# Side-chain swaps in a minibinder against a bacterial YbaK-like protein

The target, a bacterial YbaK/aminoacyl-tRNA synthetase-associated domain-containing protein: MSAKMDEQALLALLRELAIDSQRVEHPAIASIEEYYAQGIELPDQGIKNLFLRNRKGTRHYLVLLDERKEADLPGIAEQIGESRLSFASVERLREYLGVELGCVTPFALVNDPQHRVEVLLDDAIRQDQLLGFHPLVNTATECIRYADLLAFLAHTGHEPRLIRA

The starting binder, 81 residues long: MTKEEFIRALAAELAKHQGQGKPMPKNAEELRAFADKALGEGAYDRLAEIVPDFEKVATKLSSDEAQLLVHAMFIILEALQ

Folding the sequences together gives this model.
Amino acid sequence: MSAKMDEQALLALLRELAIDSQRVEHPAIASIEEYYAQGIELPDQGIKNLFLRNRKGTRHYLVLLDERKEADLPGIAEQIGESRLSFASVERLREYLGVELGCVTPFALVNDPQHRVEVLLDDAIRQDQLLGFHPLVNTATECIRYADLLAFLAHTGHEPRLIRA
Amino acid sequence: MTKEEFIRALAAELAKHQGQGKPMPKNAEELRAFADKALGEGAYDRLAEIVPDFEKVATKLSSDEAQLLVHAMFIILEALQ
């Protein structure tokens, strides 16, 4: 079993966990405006996935919040006892999460068995709507329930910490 | 063009480049050539001026936009060592 899970292995895992995902296929797209321009139906609640580090680069975080929010990085840092949060490098992304640019997703946490990444979950995410995440590729989105996200994180051992993002 | 408009334009050009299956810029020389061709003379230098405030501007972007620009930011940071 490789340290890097591919999309097909992820989809098989979701089925094993009884996570009933709804798939949307699309081109690799950099912005929500381009989704609308392409006529692609988005999930009810798009999720922003921020891969961050502390000032020294000794701790790494995956922050999940509504796609349309501006993340309050200083406020998040204060809540978790960090002096500052910055974006983590592409090299760290590949090393800890096994994904490329444009593919940051909580599904990639299957590639982090050592739990080098801590999950921060915005308490404003609406729990009664489907949440869309890339399935390790940026040409599809898998839409799952909030409870399914929590079950997935429990499976990978990444108990989320609720924050106000 | 505001800082936000500029980095969104750069993200869009990087996304188009990636969507065409072309290799992403891997160092400062390649990034300068890319940015200046895509957005005009001086675009690389303008991006370099934004880097100290990157997080303030990048948190307004989609996940995909932000991730593409993080790659460019680290190229610039390495060149400044």

The site on the target included strand residues I47 to N49 and L85 to F87, with helical L73 and loops around A28, E70, G102 and H134. The binder met it mainly through helices 3 and 4 and their connecting loop. Nothing was measured: all structures and effects on binding are model predictions. Each variant was compared with the template, meaning the best design up to that point.

## 1. E to R at position 55

Swapping E to R at position 55, in helix 3, was predicted to be deleterious. The glutamate had rested against target L73, S86 and F87, hydrogen-bonding to the F87 backbone. Arginine bonded to the L85 backbone instead and lay beside target R84, where like charges probably repelled.

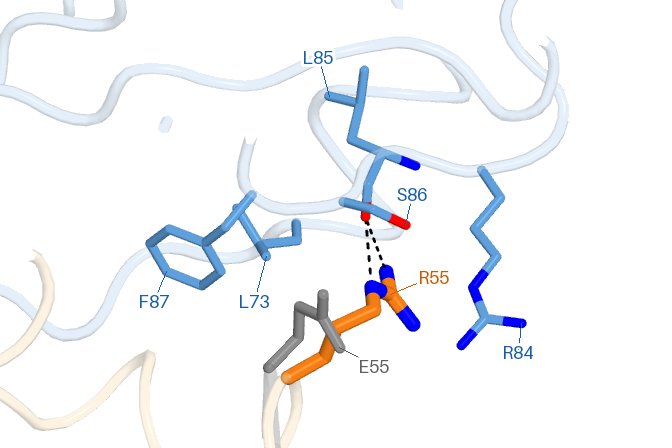
E to R at position 55 near target L73 and R84 to F87, with the old side chain gray, the new one orange and target residues blue. These views use one predicted model apiece and draw its polar contacts as dashes; some don't hold up in repeat predictions, and the text doesn't count them.

## 2. E to D at position 55, L to Y at position 61

Together, E to D at position 55 and L to Y at position 61 were predicted to be neutral, and the template stood. The shorter aspartate only grazed target S86 and F87 but preserved the negative charge. Tyrosine, in the loop, kept leucine's backbone hydrogen bond to target K48, which needs no particular side chain.

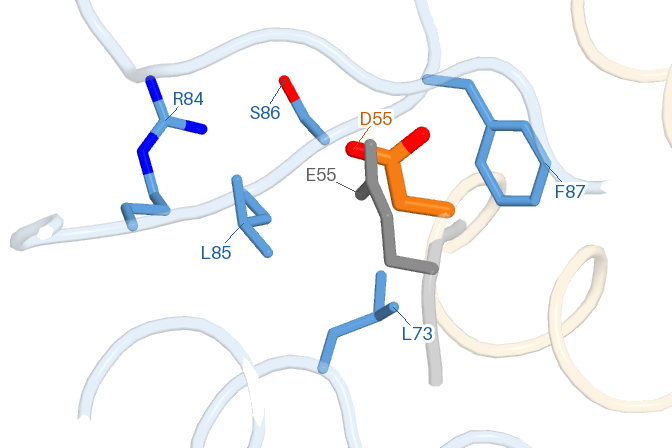
E to D at position 55, with target L73 and R84 to F87.

## 3. K to Q at position 60

The calculation strongly favored K to Q at position 60, at the end of helix 3, and this became the template. Lysine had simply leaned against target E70, whereas the glutamine amide also hydrogen-bonded to it. Binder T59 gained a backbone-to-backbone bond with target A71, and binder L68 reached target L101. Some contacts elsewhere lapsed, so the gain may have reflected a broader reseating.

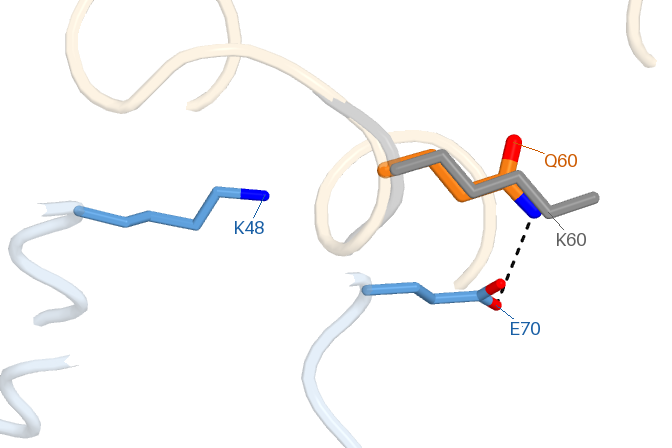
K to Q at position 60, with target K48 and E70.

## 4. L to K at position 68

L to K at position 68, in helix 4, was disfavored by the calculation. Leucine had made a hydrophobic contact with target L101, while lysine hardly reached L101 or G102. A charged, flexible chain was probably a poor partner for that nonpolar spot.

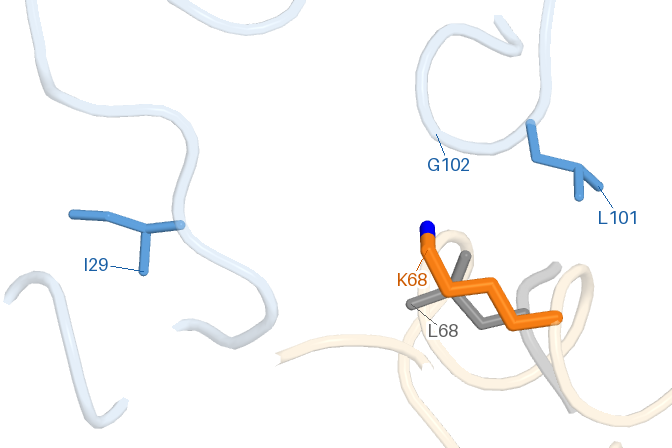
L to K at position 68, with target I29, L101 and G102.

## 5. S to Y at position 62, Q to K at position 67

Combining S to Y at position 62 with Q to K at position 67 was predicted to be deleterious. In the loop, tyrosine lay against target S31, I32 and E67 but lost serine's hydrogen bond to the target's A30 backbone. In helix 4, lysine traded glutamine's bonds to the backbone of target G102 and C103 for one to V104. Either loss could have been responsible.

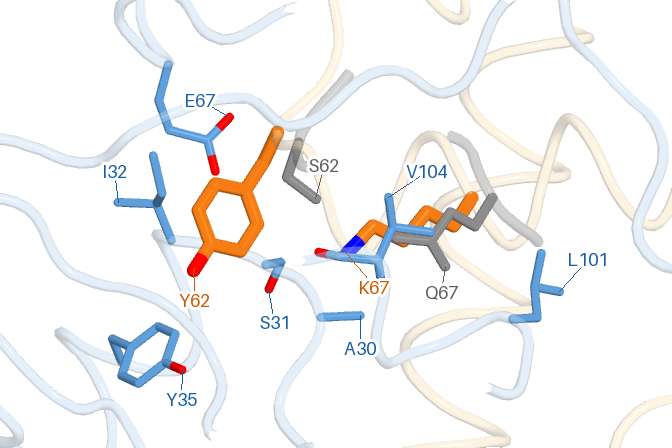
Q to K at position 67 and S to Y at position 62, with target A30 to I32, Y35, E67, L101 and V104.

## 6. K to Q at position 56

The calculation disfavored K to Q at position 56, in helix 3. Lysine had formed a salt bridge with target E70, and the uncharged glutamine scarcely met that residue.

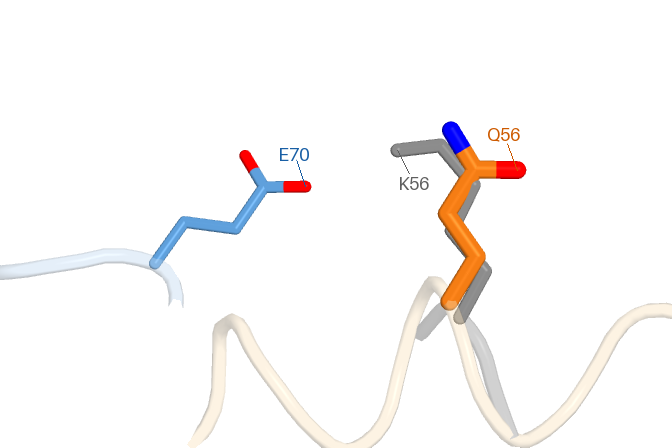
K to Q at position 56, with target E70.

## 7. K to L at position 56

K to L at position 56 was predicted to be neutral, leaving the template unchanged. Leucine also gave up the salt bridge and only brushed target E70, so losing the bridge could not alone explain the glutamine result. Leucine's greater helix propensity may have compensated, but the contacts did not distinguish the two.

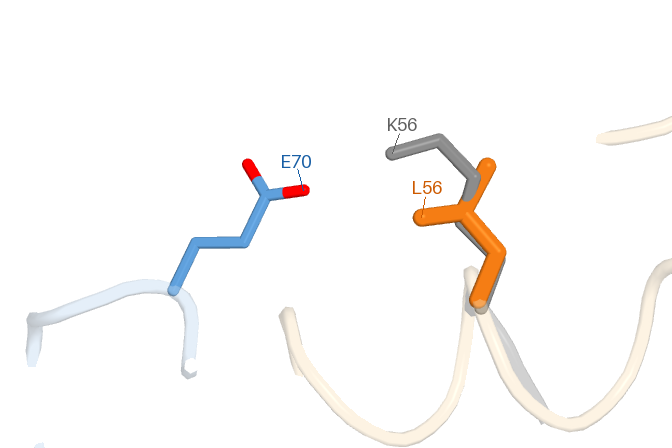
K to L at position 56, with target E70.

## 8. F to Y at position 74

F to Y at position 74, in helix 4, was predicted to be beneficial and was carried forward. The ring stayed against target A88 and S89, while tyrosine added hydrogen bonds to target R53 and the F87 backbone. The hydroxyl apparently found polar partners without disturbing the ring's seat.

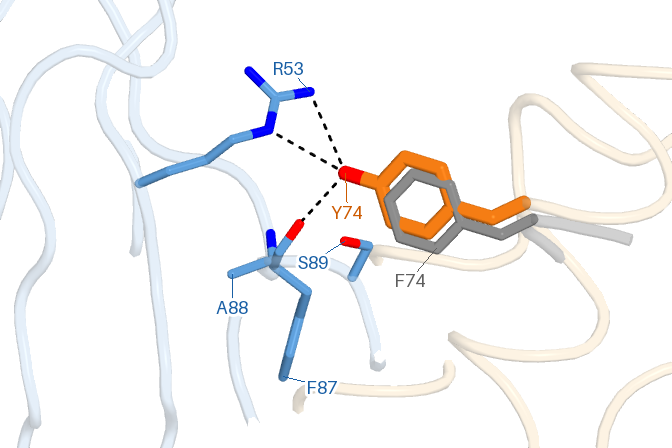
F to Y at position 74, with target R53 and F87 to S89.

## 9. Q to F at position 18, Q to K at position 60

Q to F at position 18, made with Q to K at position 60, was favored by the calculation, and both entered the template. In helix 1, phenylalanine exchanged glutamine's hydrogen bond to the target's L101 backbone for contact with target A28 and N138. The restored lysine still touched target E70 but lacked the hydrogen bond. Since glutamine had been preferred at 60 earlier, the ring was the likelier source of the gain, though it was never tested alone.

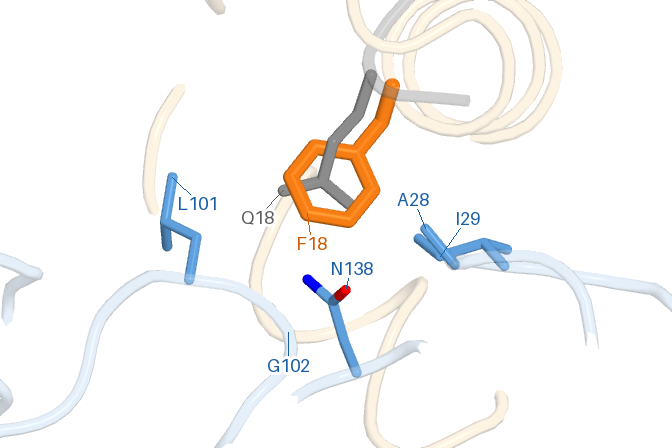
Q to F at position 18, with target A28, I29, L101, G102 and N138.

## 10. K to I at position 60, D to Y at position 64

The pairing of K to I at position 60 and D to Y at position 64 was predicted to be strongly deleterious. Isoleucine stayed against target E70 and made a backbone bond to target K48. Early in helix 4, tyrosine spread over target I29, A30 and G102 but lost aspartate's hydrogen bond to target H134. Binder F18 also left target N138. The bulky ring was a plausible cause, although a β-branched isoleucine can also unsettle a helix.

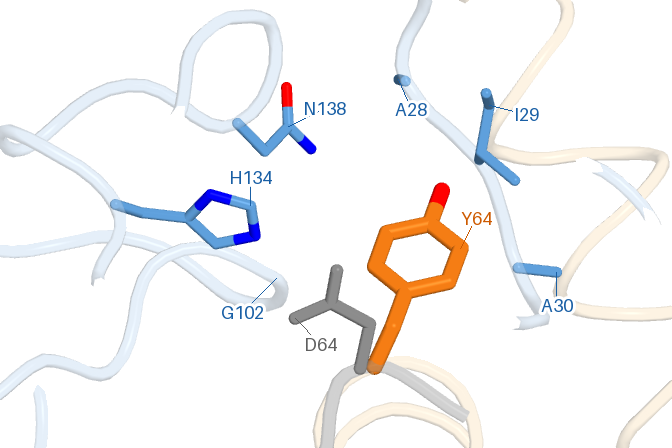
D to Y at position 64, with target A28 to A30, G102, H134 and N138.

## 11. D to E at position 64

For D to E at position 64 the prediction was neutral, and the aspartate stayed. Glutamate retained the bond to target H134 and the contact with G102, and additionally reached A30. Either length of acidic side chain seemed to serve.

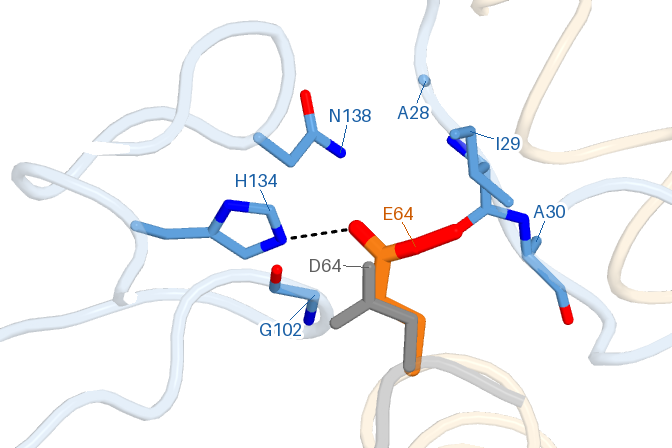
D to E at position 64, with target A28 to A30, G102, H134 and N138.

## 12. G to F at position 19, L to I at position 68

A variant with G to F at position 19 and L to I at position 68 was disfavored by the calculation. Where glycine in helix 1 had skimmed target A28, phenylalanine covered A28 to A30. Isoleucine, however, largely lost leucine's contact with target L101, and binder F18, K56 and Q67 each lost an interaction. The added surface apparently did not repay these losses, which could not be assigned to either swap.

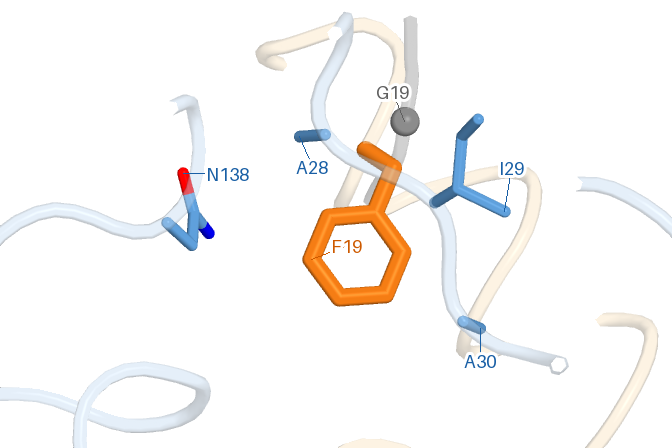
G to F at position 19, with target A28 to A30 and N138.

## 13. I to K at position 7

I to K at position 7, in helix 1, was strongly disfavored by the calculation. Neither residue made lasting contact with the target, and the loss of binder K56's salt bridge to target E70 hardly explained so large an effect. Isoleucine may have supported the binder's own hydrophobic core, where a charge would be costly.

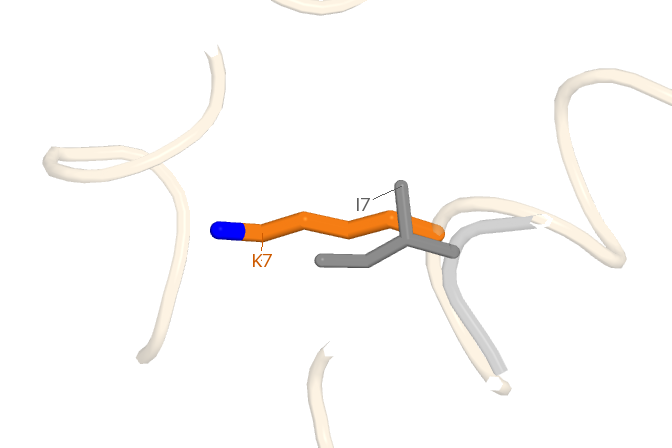
I to K at position 7, with no target residue near enough to be drawn.

## 14. A to L at position 66

Swapping A to L at position 66, in helix 4, was predicted to be highly deleterious. Alanine had only just reached target F87; leucine pressed against it, as binder F54 now did. Meanwhile binder E55 lost its hold on target S86 and the F87 backbone, and binder F18 left target N138. The extra bulk probably wedged the binder out of position.

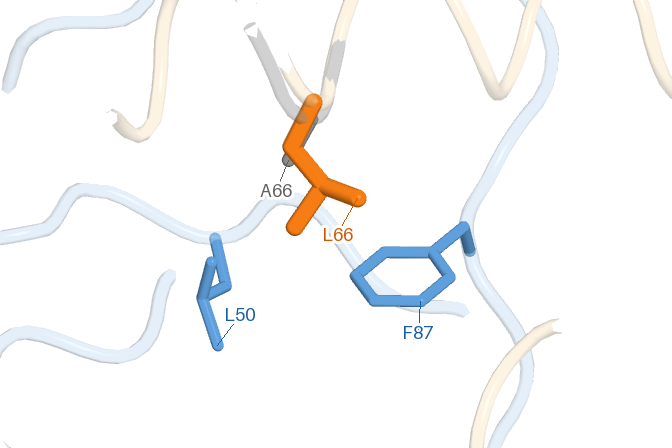
A to L at position 66, with target L50 and F87.

## 15. S to Q at position 63

The calculation disfavored S to Q at position 63, at the start of helix 4. Glutamine kept serine's hydrogen bond to the target's N49 backbone and added bonds to the N49 side chain and V104 backbone. Yet binder D64 and Q67 both lost their snug fit against target G102, suggesting that the longer chain displaced its neighbours.

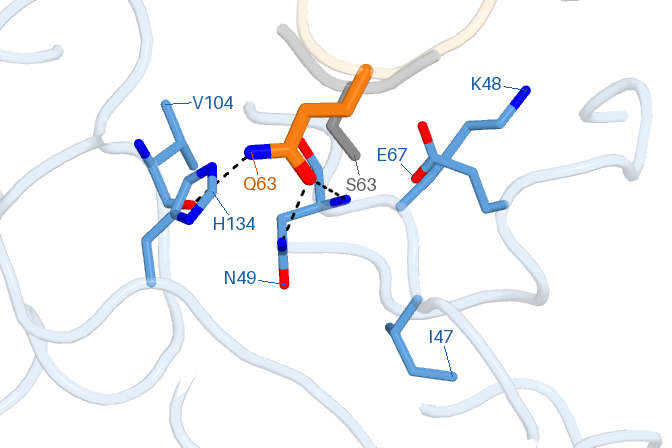
S to Q at position 63, with target I47 to N49, E67, V104 and H134.

## The resulting design

The best design was variant 9, which differed from the start by Q to F at position 18 and F to Y at position 74. The calculation favored it greatly over the start and modelled its interface with confidence.

Its sequence: MTKEEFIRALAAELAKHFGQGKPMPKNAEELRAFADKALGEGAYDRLAEIVPDFEKVATKLSSDEAQLLVHAMYIILEALQ

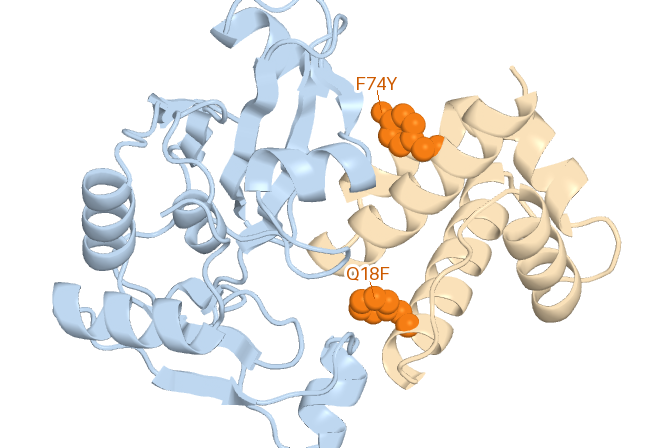
The whole final complex, with the target pale blue, the binder pale orange and side chains that differ from the start as orange spheres.

## What this target wants

The predictions favored a binder that surrounded target F87 with A58, T59 and V70 and held target K48 through the backbone at positions 59 and 61. Around that centre, they favored tyrosine at 74 for target R53 and the F87 backbone, leucine at 68 for target L101, and probably phenylalanine at 18 for target A28 and N138.

Among the binder's polar positions, the calculation supported an acid at 55 near target R84, an acid at 64 for target H134 and, less certainly, glutamine at 67 for the G102 backbone. Facing target E70, it strongly preferred glutamine to lysine at 60 when that swap was made alone, although the best design carried lysine. Lysine or leucine served at 56, while glutamine was disfavored.

The predictions argued against positive charge at binder positions 7, 55 and 68, and against enlarging A66 or S63, where new contacts came at the expense of existing ones.